# Changes to a minibinder against a nuclear transport factor 2 family protein

The target is a nuclear transport factor 2 family protein from Chloroflexota: MELIPEANPMPLPPEDMFAIQELYARYNNAVDSGAADAWAATFTADATFNPGPGVSFKGTADLRAFAARLAERFDGRHWNNNLVVEAAPGGATGSCYLLLVRPGRDGGLAQVTASGFYRDELAKGPDGWRFKSRHATIEGEVPMKP

The starting design is an 81-residue minibinder: SPRVEAAIERFKPRIYELLRESGRASIASQRPILPQLDREMRAAGLSDEEVEEVLQPLAKELWFIIQDPRARDGELAELLR

Backbone model:
């Protein structure tokens, strides 16, 4: 038997749910467009981001540098679905699927390059909701052409 | 610290060697590169604290290498030059 959940799911007010949905979209738009400052601003100043096993970025400067370096090579789109957000001490938790899609080029088809999921901790501050912690799990391999 | 910085320089090329050894099919899923680096650093005499400090920038470097689109093309040799 797995561990019994420590807290019952509690919905957030509708306005918070909408703001969080926009936060998730703002994150994706910023990282996809290489807007490193805007991307880092979707996190709290002391936030952690774990994009893979054993890899951790912490704090605004570290996060900004991550996004700037990713922008040098990244040519895809982050899509999220199945977002579940629940109230928690200090803010909220979130989970969703992640689908990375590379747009088609020169008449070619768009290509799914990764499938995975996020597990998130969220905090509401004076300027709205932000990620306090985000853990990504990518279920695919490093994309390689056949 | 100077020891940690020297270790980063010493072990960063090891990432590329391990990636080359892993082949072309699936780097992230078939070769536990970070645990191997951990073992090699400890064998070289690094303390628990030093290993933790060195491993962070090496893990970041590895992550960015495997996200490079050229790795998707199966051209690891170009990435490792």
């Amino acid at each position: 038997m797995e561990l019994i959940p420590e807290a019952n799911p509690m919905p957030l007010p509708p306005e918070d749910m909408f703001a969080i949905q926009e936060l998730y979209a703002r994150y994706n738009n910023a990282v996809d467009s290489g807007a490193a400052d805007a991307w880092a601003a979707t996190f709290t100043a002391d936030a952690t981001f774990n994009p893979g096993p054993g890899v951790s970025f912490k704090g605004t400067a570290d996060l900004r540098a991550f996004a700037a370096r990713l922008a040098e090579r990244f040519d895809g789109r982050h899509w999220n679905n199945n977002l579940v957000v629940e109230a928690a001490p200090g803010g909220a938790t979130g989970s969703c699927y992640l689908l990375l899609v590379r747009p088609g080029r020169d008449g070619g088809l768009a290509q799914v390059t990764a499938s995975g999921f996020y597990r998130d901790e969220l905090a509401k501050g004076p300027d709205g909701w932000r990620f306090k912690s985000r853990h990504a799990t990518i279920e695919g391999e490093v994309p390689m052409k056949p | 610290s100077p020891r940690v910085e020297a270790a980063i320089e010493r072990f960063k090329p090891r990432i590329y060697e391990l990636l080359r050894e892993s082949g072309r099919a699936s780097i992230a899923s078939q070769r536990p590169i970070l645990p191997q680096l951990d073992r090699e650093m400890r064998a070289a005499g690094l303390s628990d604290e030093e290993v933790e400090e060195v491993l962070q920038p090496l893990a970041k470097e590895l992550w960015f290498i495997i996200q490079d689109p050229r790795a998707r093309d199966g051209e690891l040799a170009e990435l490792l030059r």

The target site comprises a loop from P51 to K58, a helix presenting D62, F66, R69, L70 and R73, and a nearby C-terminal stretch from I138 to P146. The binder initially approaches it mainly through helix 3 and the following loop. All structures and binding outcomes here come from computation, and none has been measured. Each round modifies the incumbent, the best design so far, and is judged against it.

## Round 1: K60->R + A71->Q

Binder K60, in helix 3, lies against target F57 and forms a salt bridge with D62; loop residue A71 has no lasting contact. The pair is predicted to be advantageous and becomes the incumbent.

R60 keeps both interactions and adds a hydrogen bond to the target's S56 backbone, while Q71 stays off the interface. The pose shifts, and binder Q56 bonds to the backbone of target G54 and S56, although binder F64 leaves F57. Arginine's extra hydrogen-bond donors are a plausible cause, but neither change is tested alone.

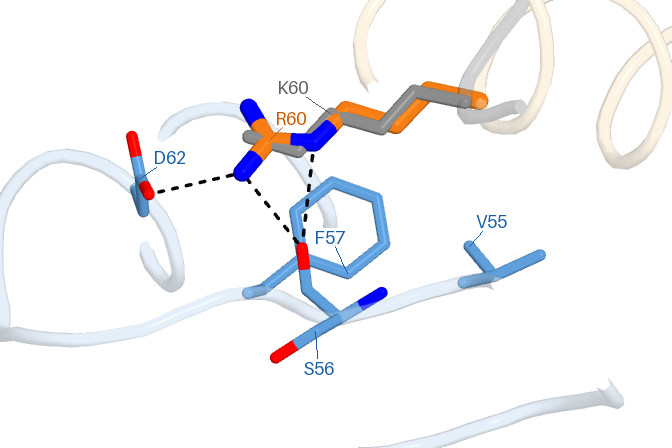
K60->R beside target V55, S56, F57 and D62, with the old side chain gray, the new one orange and target residues blue. The close-ups each come from a single predicted structure, whose polar contacts are dashed; the text counts only contacts that most of the models share.

## Round 2: A28->V + F64->Y

Binder A28, in helix 2, makes no stable contact, whereas F64, in helix 3, rests on target F66, R69 and L70. The variant ranks far lower and is discarded.

No reliable pose emerges. Tyrosine's hydroxyl may be hard to accommodate on this largely nonpolar patch, though the valine could also disturb helix 2.

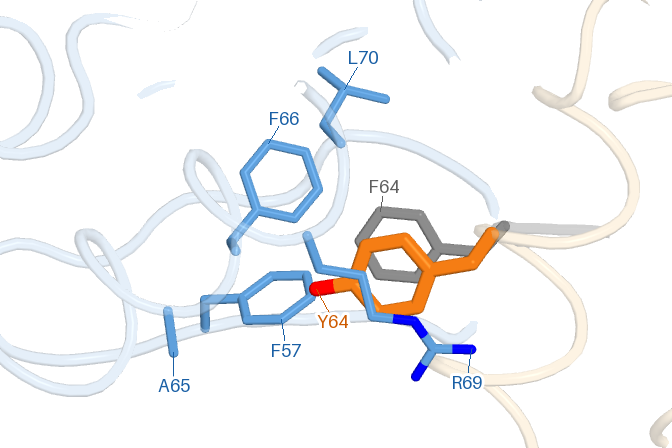
F64->Y with target F57, F66, R69 and L70.

## Round 3: R60->F

Binder R60 engages target F57, D62 and the S56 backbone. Phenylalanine here is predicted to be severely damaging, so R60 stays.

The complex cannot be placed with confidence. A phenyl ring offers neither charge nor hydrogen-bond donors, which suggests that nonpolar contact alone is insufficient here.

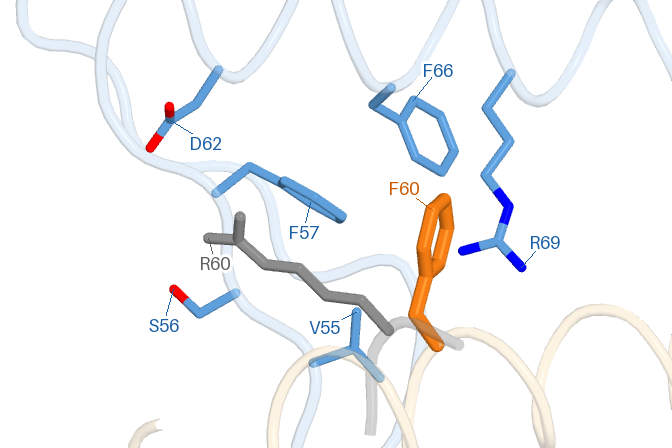
R60->F with target S56, F57, D62 and F66.

## Round 4: F64->L + D73->S

Binder F64 covers target F66, R69 and L70, and binder loop residue D73 pairs with target R102. This combination ranks lower and is dropped.

L64 reaches only R69, S73 loses the salt bridge, and binder W63 comes away from target L70. Leucine is probably too small for the patch, although the lost charge pair may contribute.

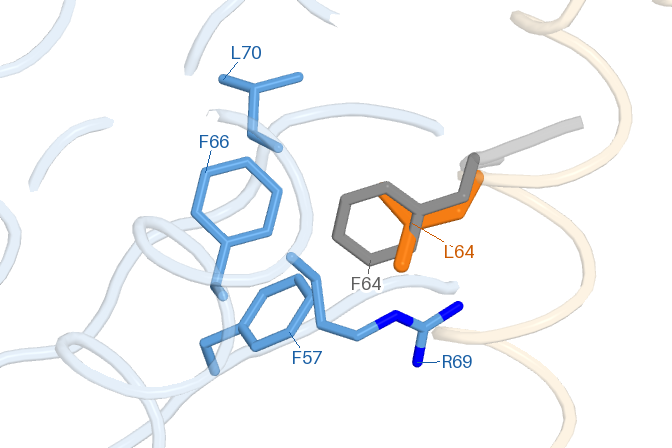
F64->L with target F57, F66, R69 and L70.

## Round 5: Q30->M

Binder Q30, in helix 2, only grazes target P53. Methionine is predicted to be beneficial and is carried forward.

M30 settles on target V55, and in the shifted pose binder I27 meets target P53 and binder L34 meets G54. A flexible, nonpolar side chain appears to suit this loop, drawing helix 2 into the interface.

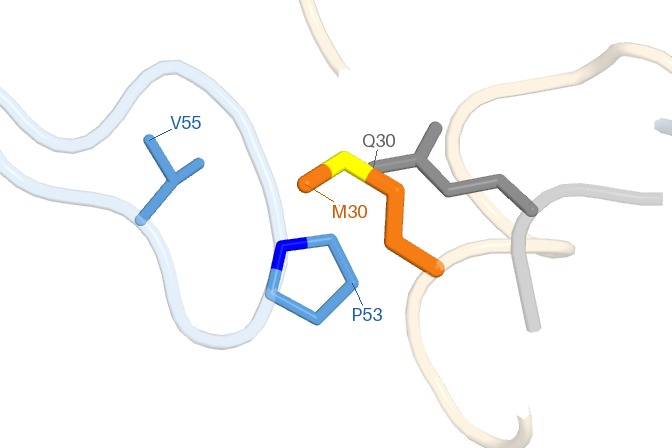
Q30->M with target P53 and V55.

## Round 6: R70->Y

Binder loop residue R70 lies against target R73, bringing like charges together. The change is predicted to be neutral, and the incumbent stands.

Y70 still touches R73, and binder L80 reaches target M144. Removing the positive charge brings no net gain, perhaps because solvent already screens the repulsion.

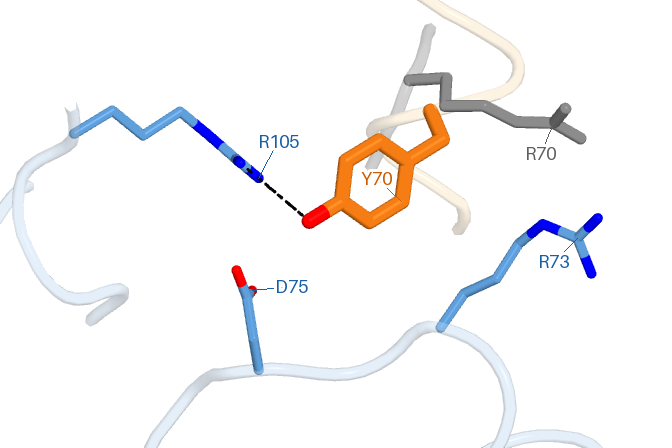
R70->Y with target R73, D75 and R105.

## Round 7: G23->W + R60->F

Binder loop residue G23 brushes target M144, while R60 contacts target V55, S56, F57 and D62. The pair is predicted to be strongly deleterious and is rejected.

No dependable pose is found. R60->F alone had this effect in round 3, so little can be inferred about the tryptophan.

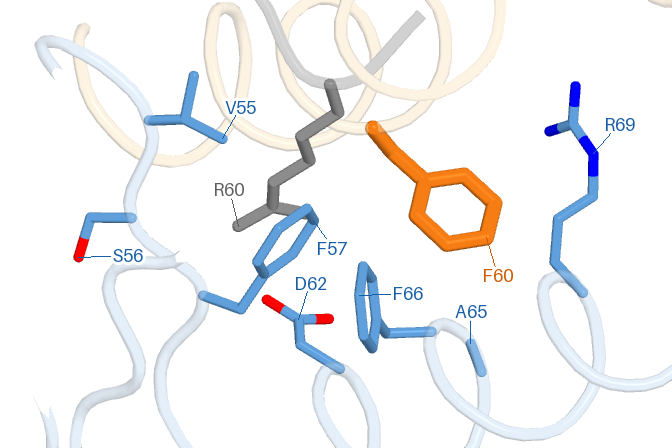
R60->F with target V55, S56, F57 and D62.

## Round 8: G74->Y + E75->I

Binder G74 and E75, in helix 4, have no persistent target contact. The replacements are predicted to be tolerated, without displacing the incumbent.

The pose differs, but neither new side chain engages the target, so their added hydrophobic surface presumably goes unused.

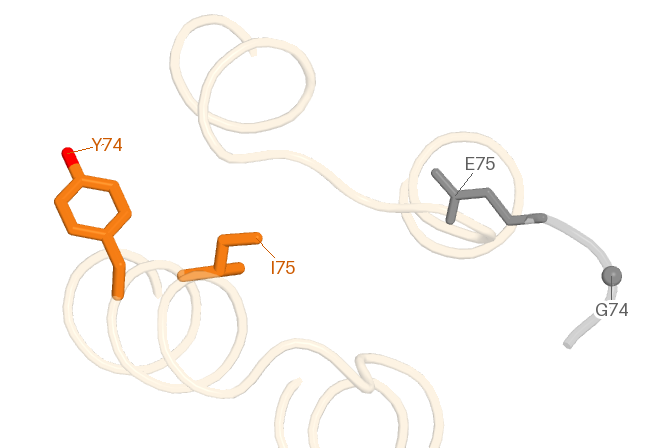
G74->Y + E75->I, with the old binder laid onto the new pose and no target residue near enough to draw.

## Round 9: F64->Q + R72->M

Binder F64 sits among target F57, F66, R69 and L70; loop residue R72 has no steady partner. The design ranks much lower and is set aside.

Q64 touches and hydrogen-bonds to R69 but abandons the hydrophobic residues, and M72 remains unengaged. As the pose moves, binder W63 loses target L70 and its bond to the P51 backbone, and binder E61 loses R69. A polar amide seems a poor substitute for the ring, though it is not tested alone.

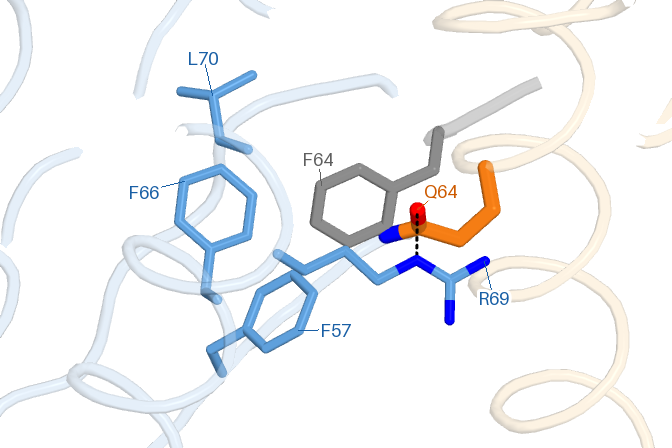
F64->Q with target F57, F66, R69 and L70.

## Round 10: D73->N

In this incumbent, binder D73 only skims target R105. Asparagine ranks about level and is not adopted.

N73 makes an equally marginal contact with target P146, suggesting that the negative charge matters little in this pose.

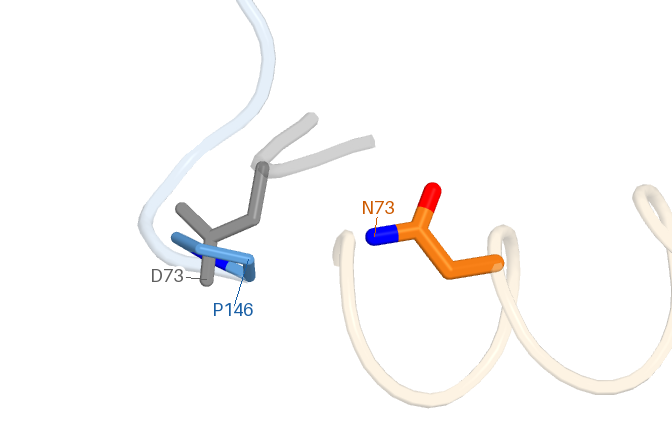
D73->N near target P146, with the old binder laid onto the new pose.

## Round 11: M30->Y + L34->E

In helix 2, binder M30 rests on target V55 and L34 on G54. Together the changes are predicted to be highly damaging, and neither is kept.

Both new residues lack stable target contacts. Tyrosine may fit poorly, and glutamate finds no complementary charge at a glycine; their separate effects are unresolved.

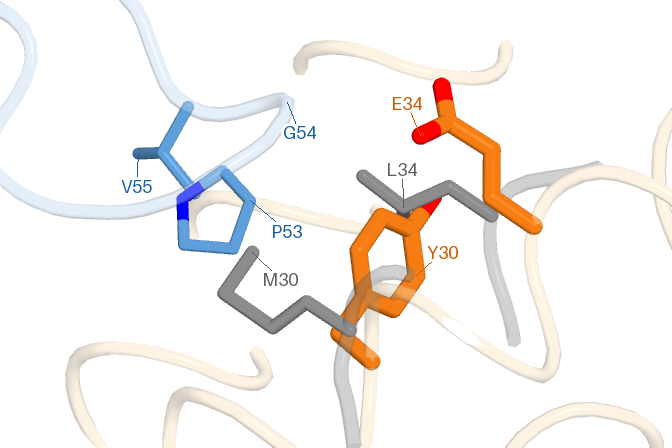
M30->Y + L34->E with target P53, G54 and V55.

## Round 12: D68->E

Binder loop residue D68 lies against target R73 and forms a salt bridge with it. The predicted effect is neutral, so D68 remains.

E68 preserves both interactions. The flexible target arginine can apparently accommodate either length of acid.

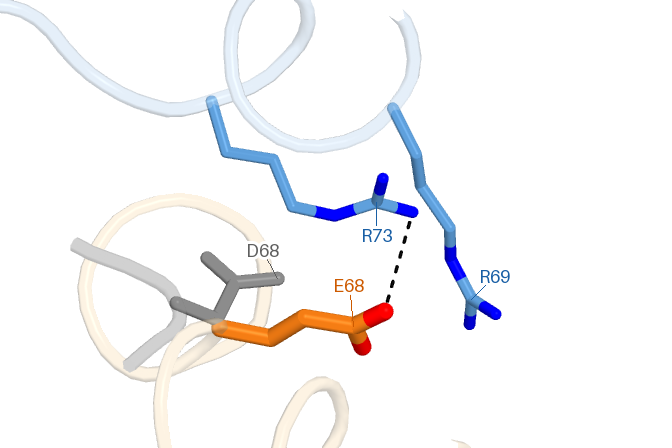
D68->E with target R69 and R73.

## Round 13: S26->N + M30->Y

Binder loop residue S26 is in faint contact with target E141, and M30 lies on target V55. The variant ranks below the incumbent and is not retained.

N26 remains peripheral. Y30 now touches target P53 and V55 and bonds to the P53 backbone, but the pose shifts and binder I27 loses P53. The rigid ring may gain its contacts at the expense of the overall fit of helix 2.

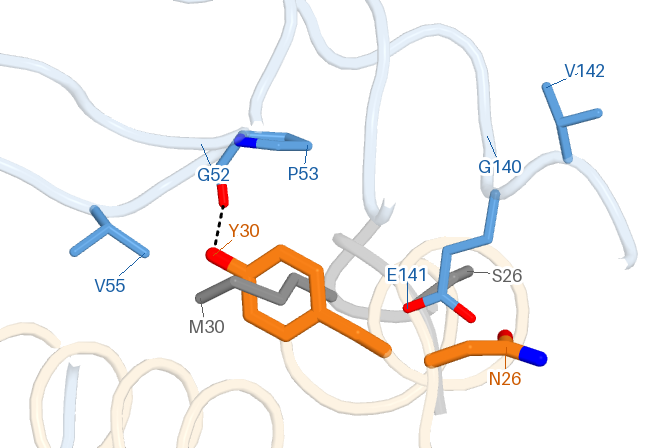
S26->N + M30->Y with target P53, V55 and E141.

## Round 14: E61->I

Binder E61, in helix 3, forms a salt bridge with target R69. Isoleucine is predicted to be advantageous, giving a new incumbent.

I61 has no lasting target contact. Instead the pose shifts: binder W63 reaches target V142 and binder Q67 reaches V142 and M144, while I27 leaves P53. Releasing the salt bridge may let helix 3 settle toward the target's C-terminal stretch, making the benefit indirect.

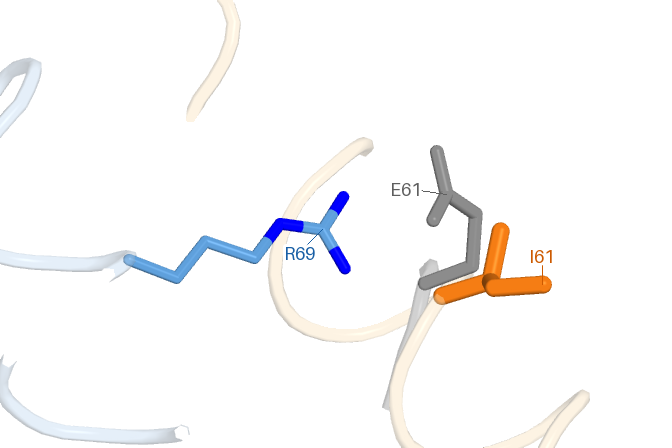
E61->I near target R69.

## Round 15: R31->F + A77->D

Binder R31, in helix 2, leans on target P53, and A77, in helix 4, lies outside the interface. The pair is predicted to be deleterious and is discarded.

F31 still touches P53, and D77 has no target partner. The contacts do not explain the decline.

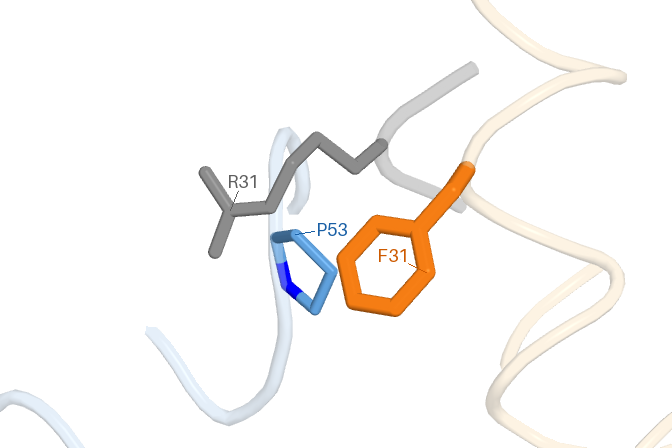
R31->F with target P53.

## Round 16: M30->F + R31->Y

Binder M30 and R31 contact target V55 and P53, respectively. With both replaced, the design ranks far lower, and the incumbent holds.

F30 touches both target residues and Y31 keeps P53, but binder I27 loses target I138. Adjacent rings may be too bulky for helix 2 to sit well, although the contacts only partly account for so large a drop.

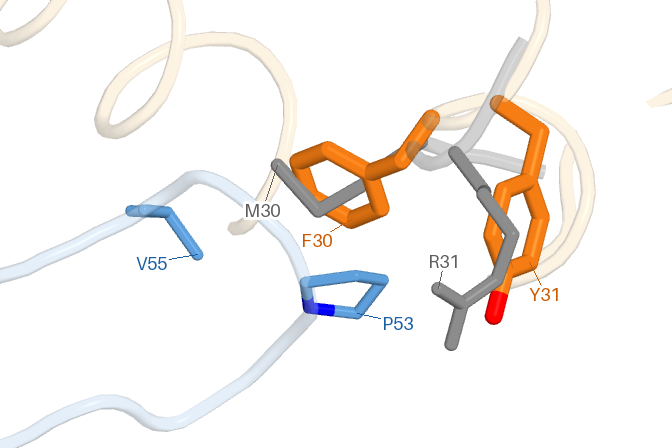
M30->F + R31->Y with target P53 and V55.

## Round 17: R31->F + R60->N

Binder R31 rests on target P53, while R60 engages target S56, F57 and D62. A large penalty is predicted, and both arginines stay.

F31 retains P53. N60 keeps F57 and the S56 backbone bond but loses the D62 salt bridge; binder L34, Q56 and A59 also lose contacts with the target loop. R31->F was in the less damaging pair of round 15, so the missing charge at position 60 plausibly explains the larger loss.

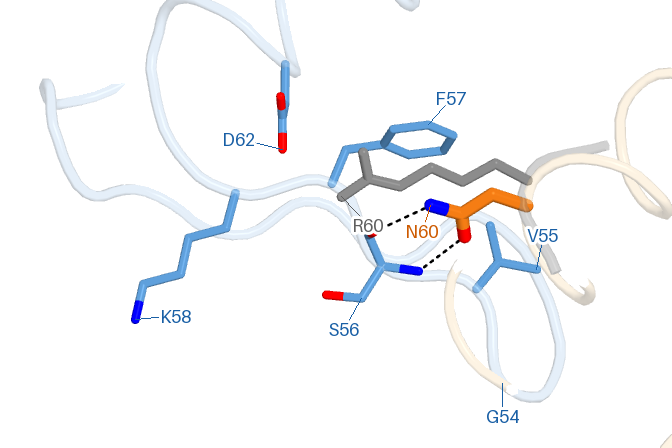
R60->N with target S56, F57 and D62.

## Round 18: Q56->M

Binder Q56, in helix 3, hydrogen-bonds to the backbone of target G54 and S56. Methionine is predicted to be tolerated but no better, so Q56 is retained.

M56 lies against target V55 and S56, and this packing apparently compensates for the lost bonds.

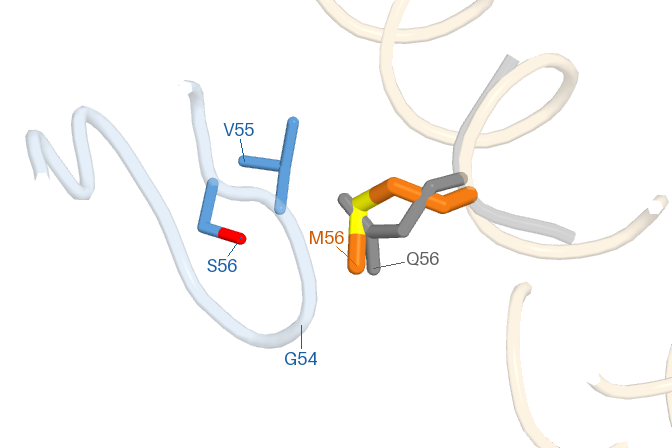
Q56->M with target G54, V55 and S56.

## Round 19: V54->S + Q67->V

In helix 3, binder V54 has no regular target contact, and Q67 touches target V142 and M144. The pair ranks higher and is adopted.

V67 keeps both partners, while S54 stays off the interface. Binder R70 gains target P146, and W63 loses V142. A compact hydrophobic side chain likely suits this nonpolar surface better than an amide, although serine's contribution cannot be separated.

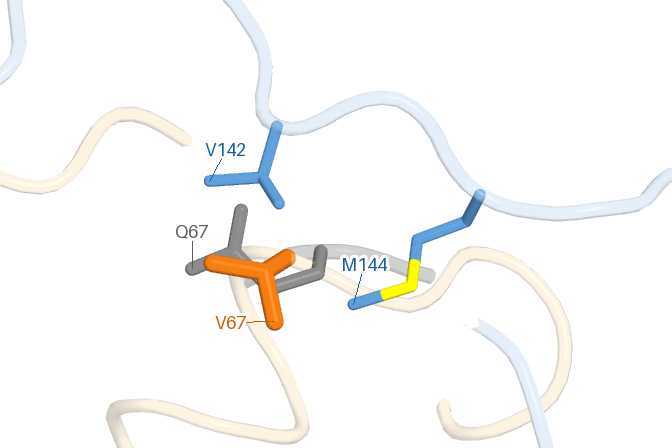
Q67->V with target V142 and M144.

## The final design

The best design overall combines Q30->M + V54->S + K60->R + E61->I + Q67->V + A71->Q: SPRVEAAIERFKPRIYELLRESGRASIASMRPILPQLDREMRAAGLSDEEVEESLQPLARILWFIIVDPRQRDGELAELLR

It ranks far higher than the starting design, and its interface is predicted with confidence.

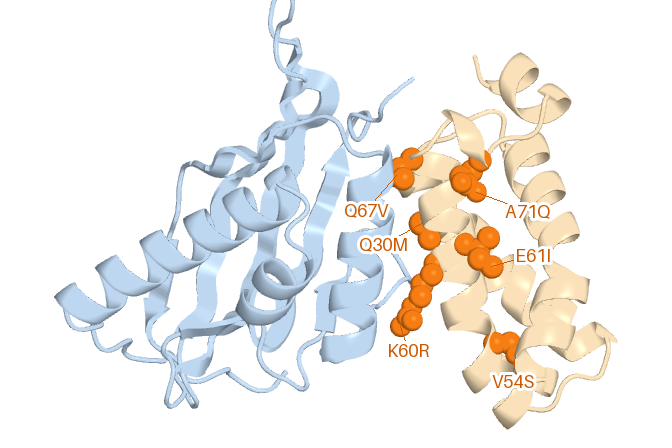
The final complex, with the target pale blue, the binder pale orange and side chains that differ from the start as orange spheres.

## What the target wants from a binder

The predictions favor an interface centered on binder helix 3. Position 60 calls for a long, positive side chain, preferably arginine, joining target D62, F57 and the S56 backbone. Binder W63, never varied, covers target P51, F66 and L70 and bonds to the P51 backbone. Phenylalanine is preferred at 64, against target F66, R69 and L70; designs with tyrosine, leucine or glutamine there all rank lower, though each carries a second change. Valine at 67 appears to suit target V142 and M144.

Along the target's P53 to V55 segment, the predictions favor methionine at binder position 30, supported by R31 and L34. Binder position 56 accepts glutamine or methionine, and 68 accepts either acid opposite target R73. At 61, isoleucine is preferred to glutamate despite the lost salt bridge.

The predictions argue against removing the charge at binder position 60 or replacing the ring at 64 and, from paired changes, against aromatics at 30 and 31 or glutamate at 34. The changes tried at the peripheral binder positions 70 and 73 to 75 offer no predicted gain.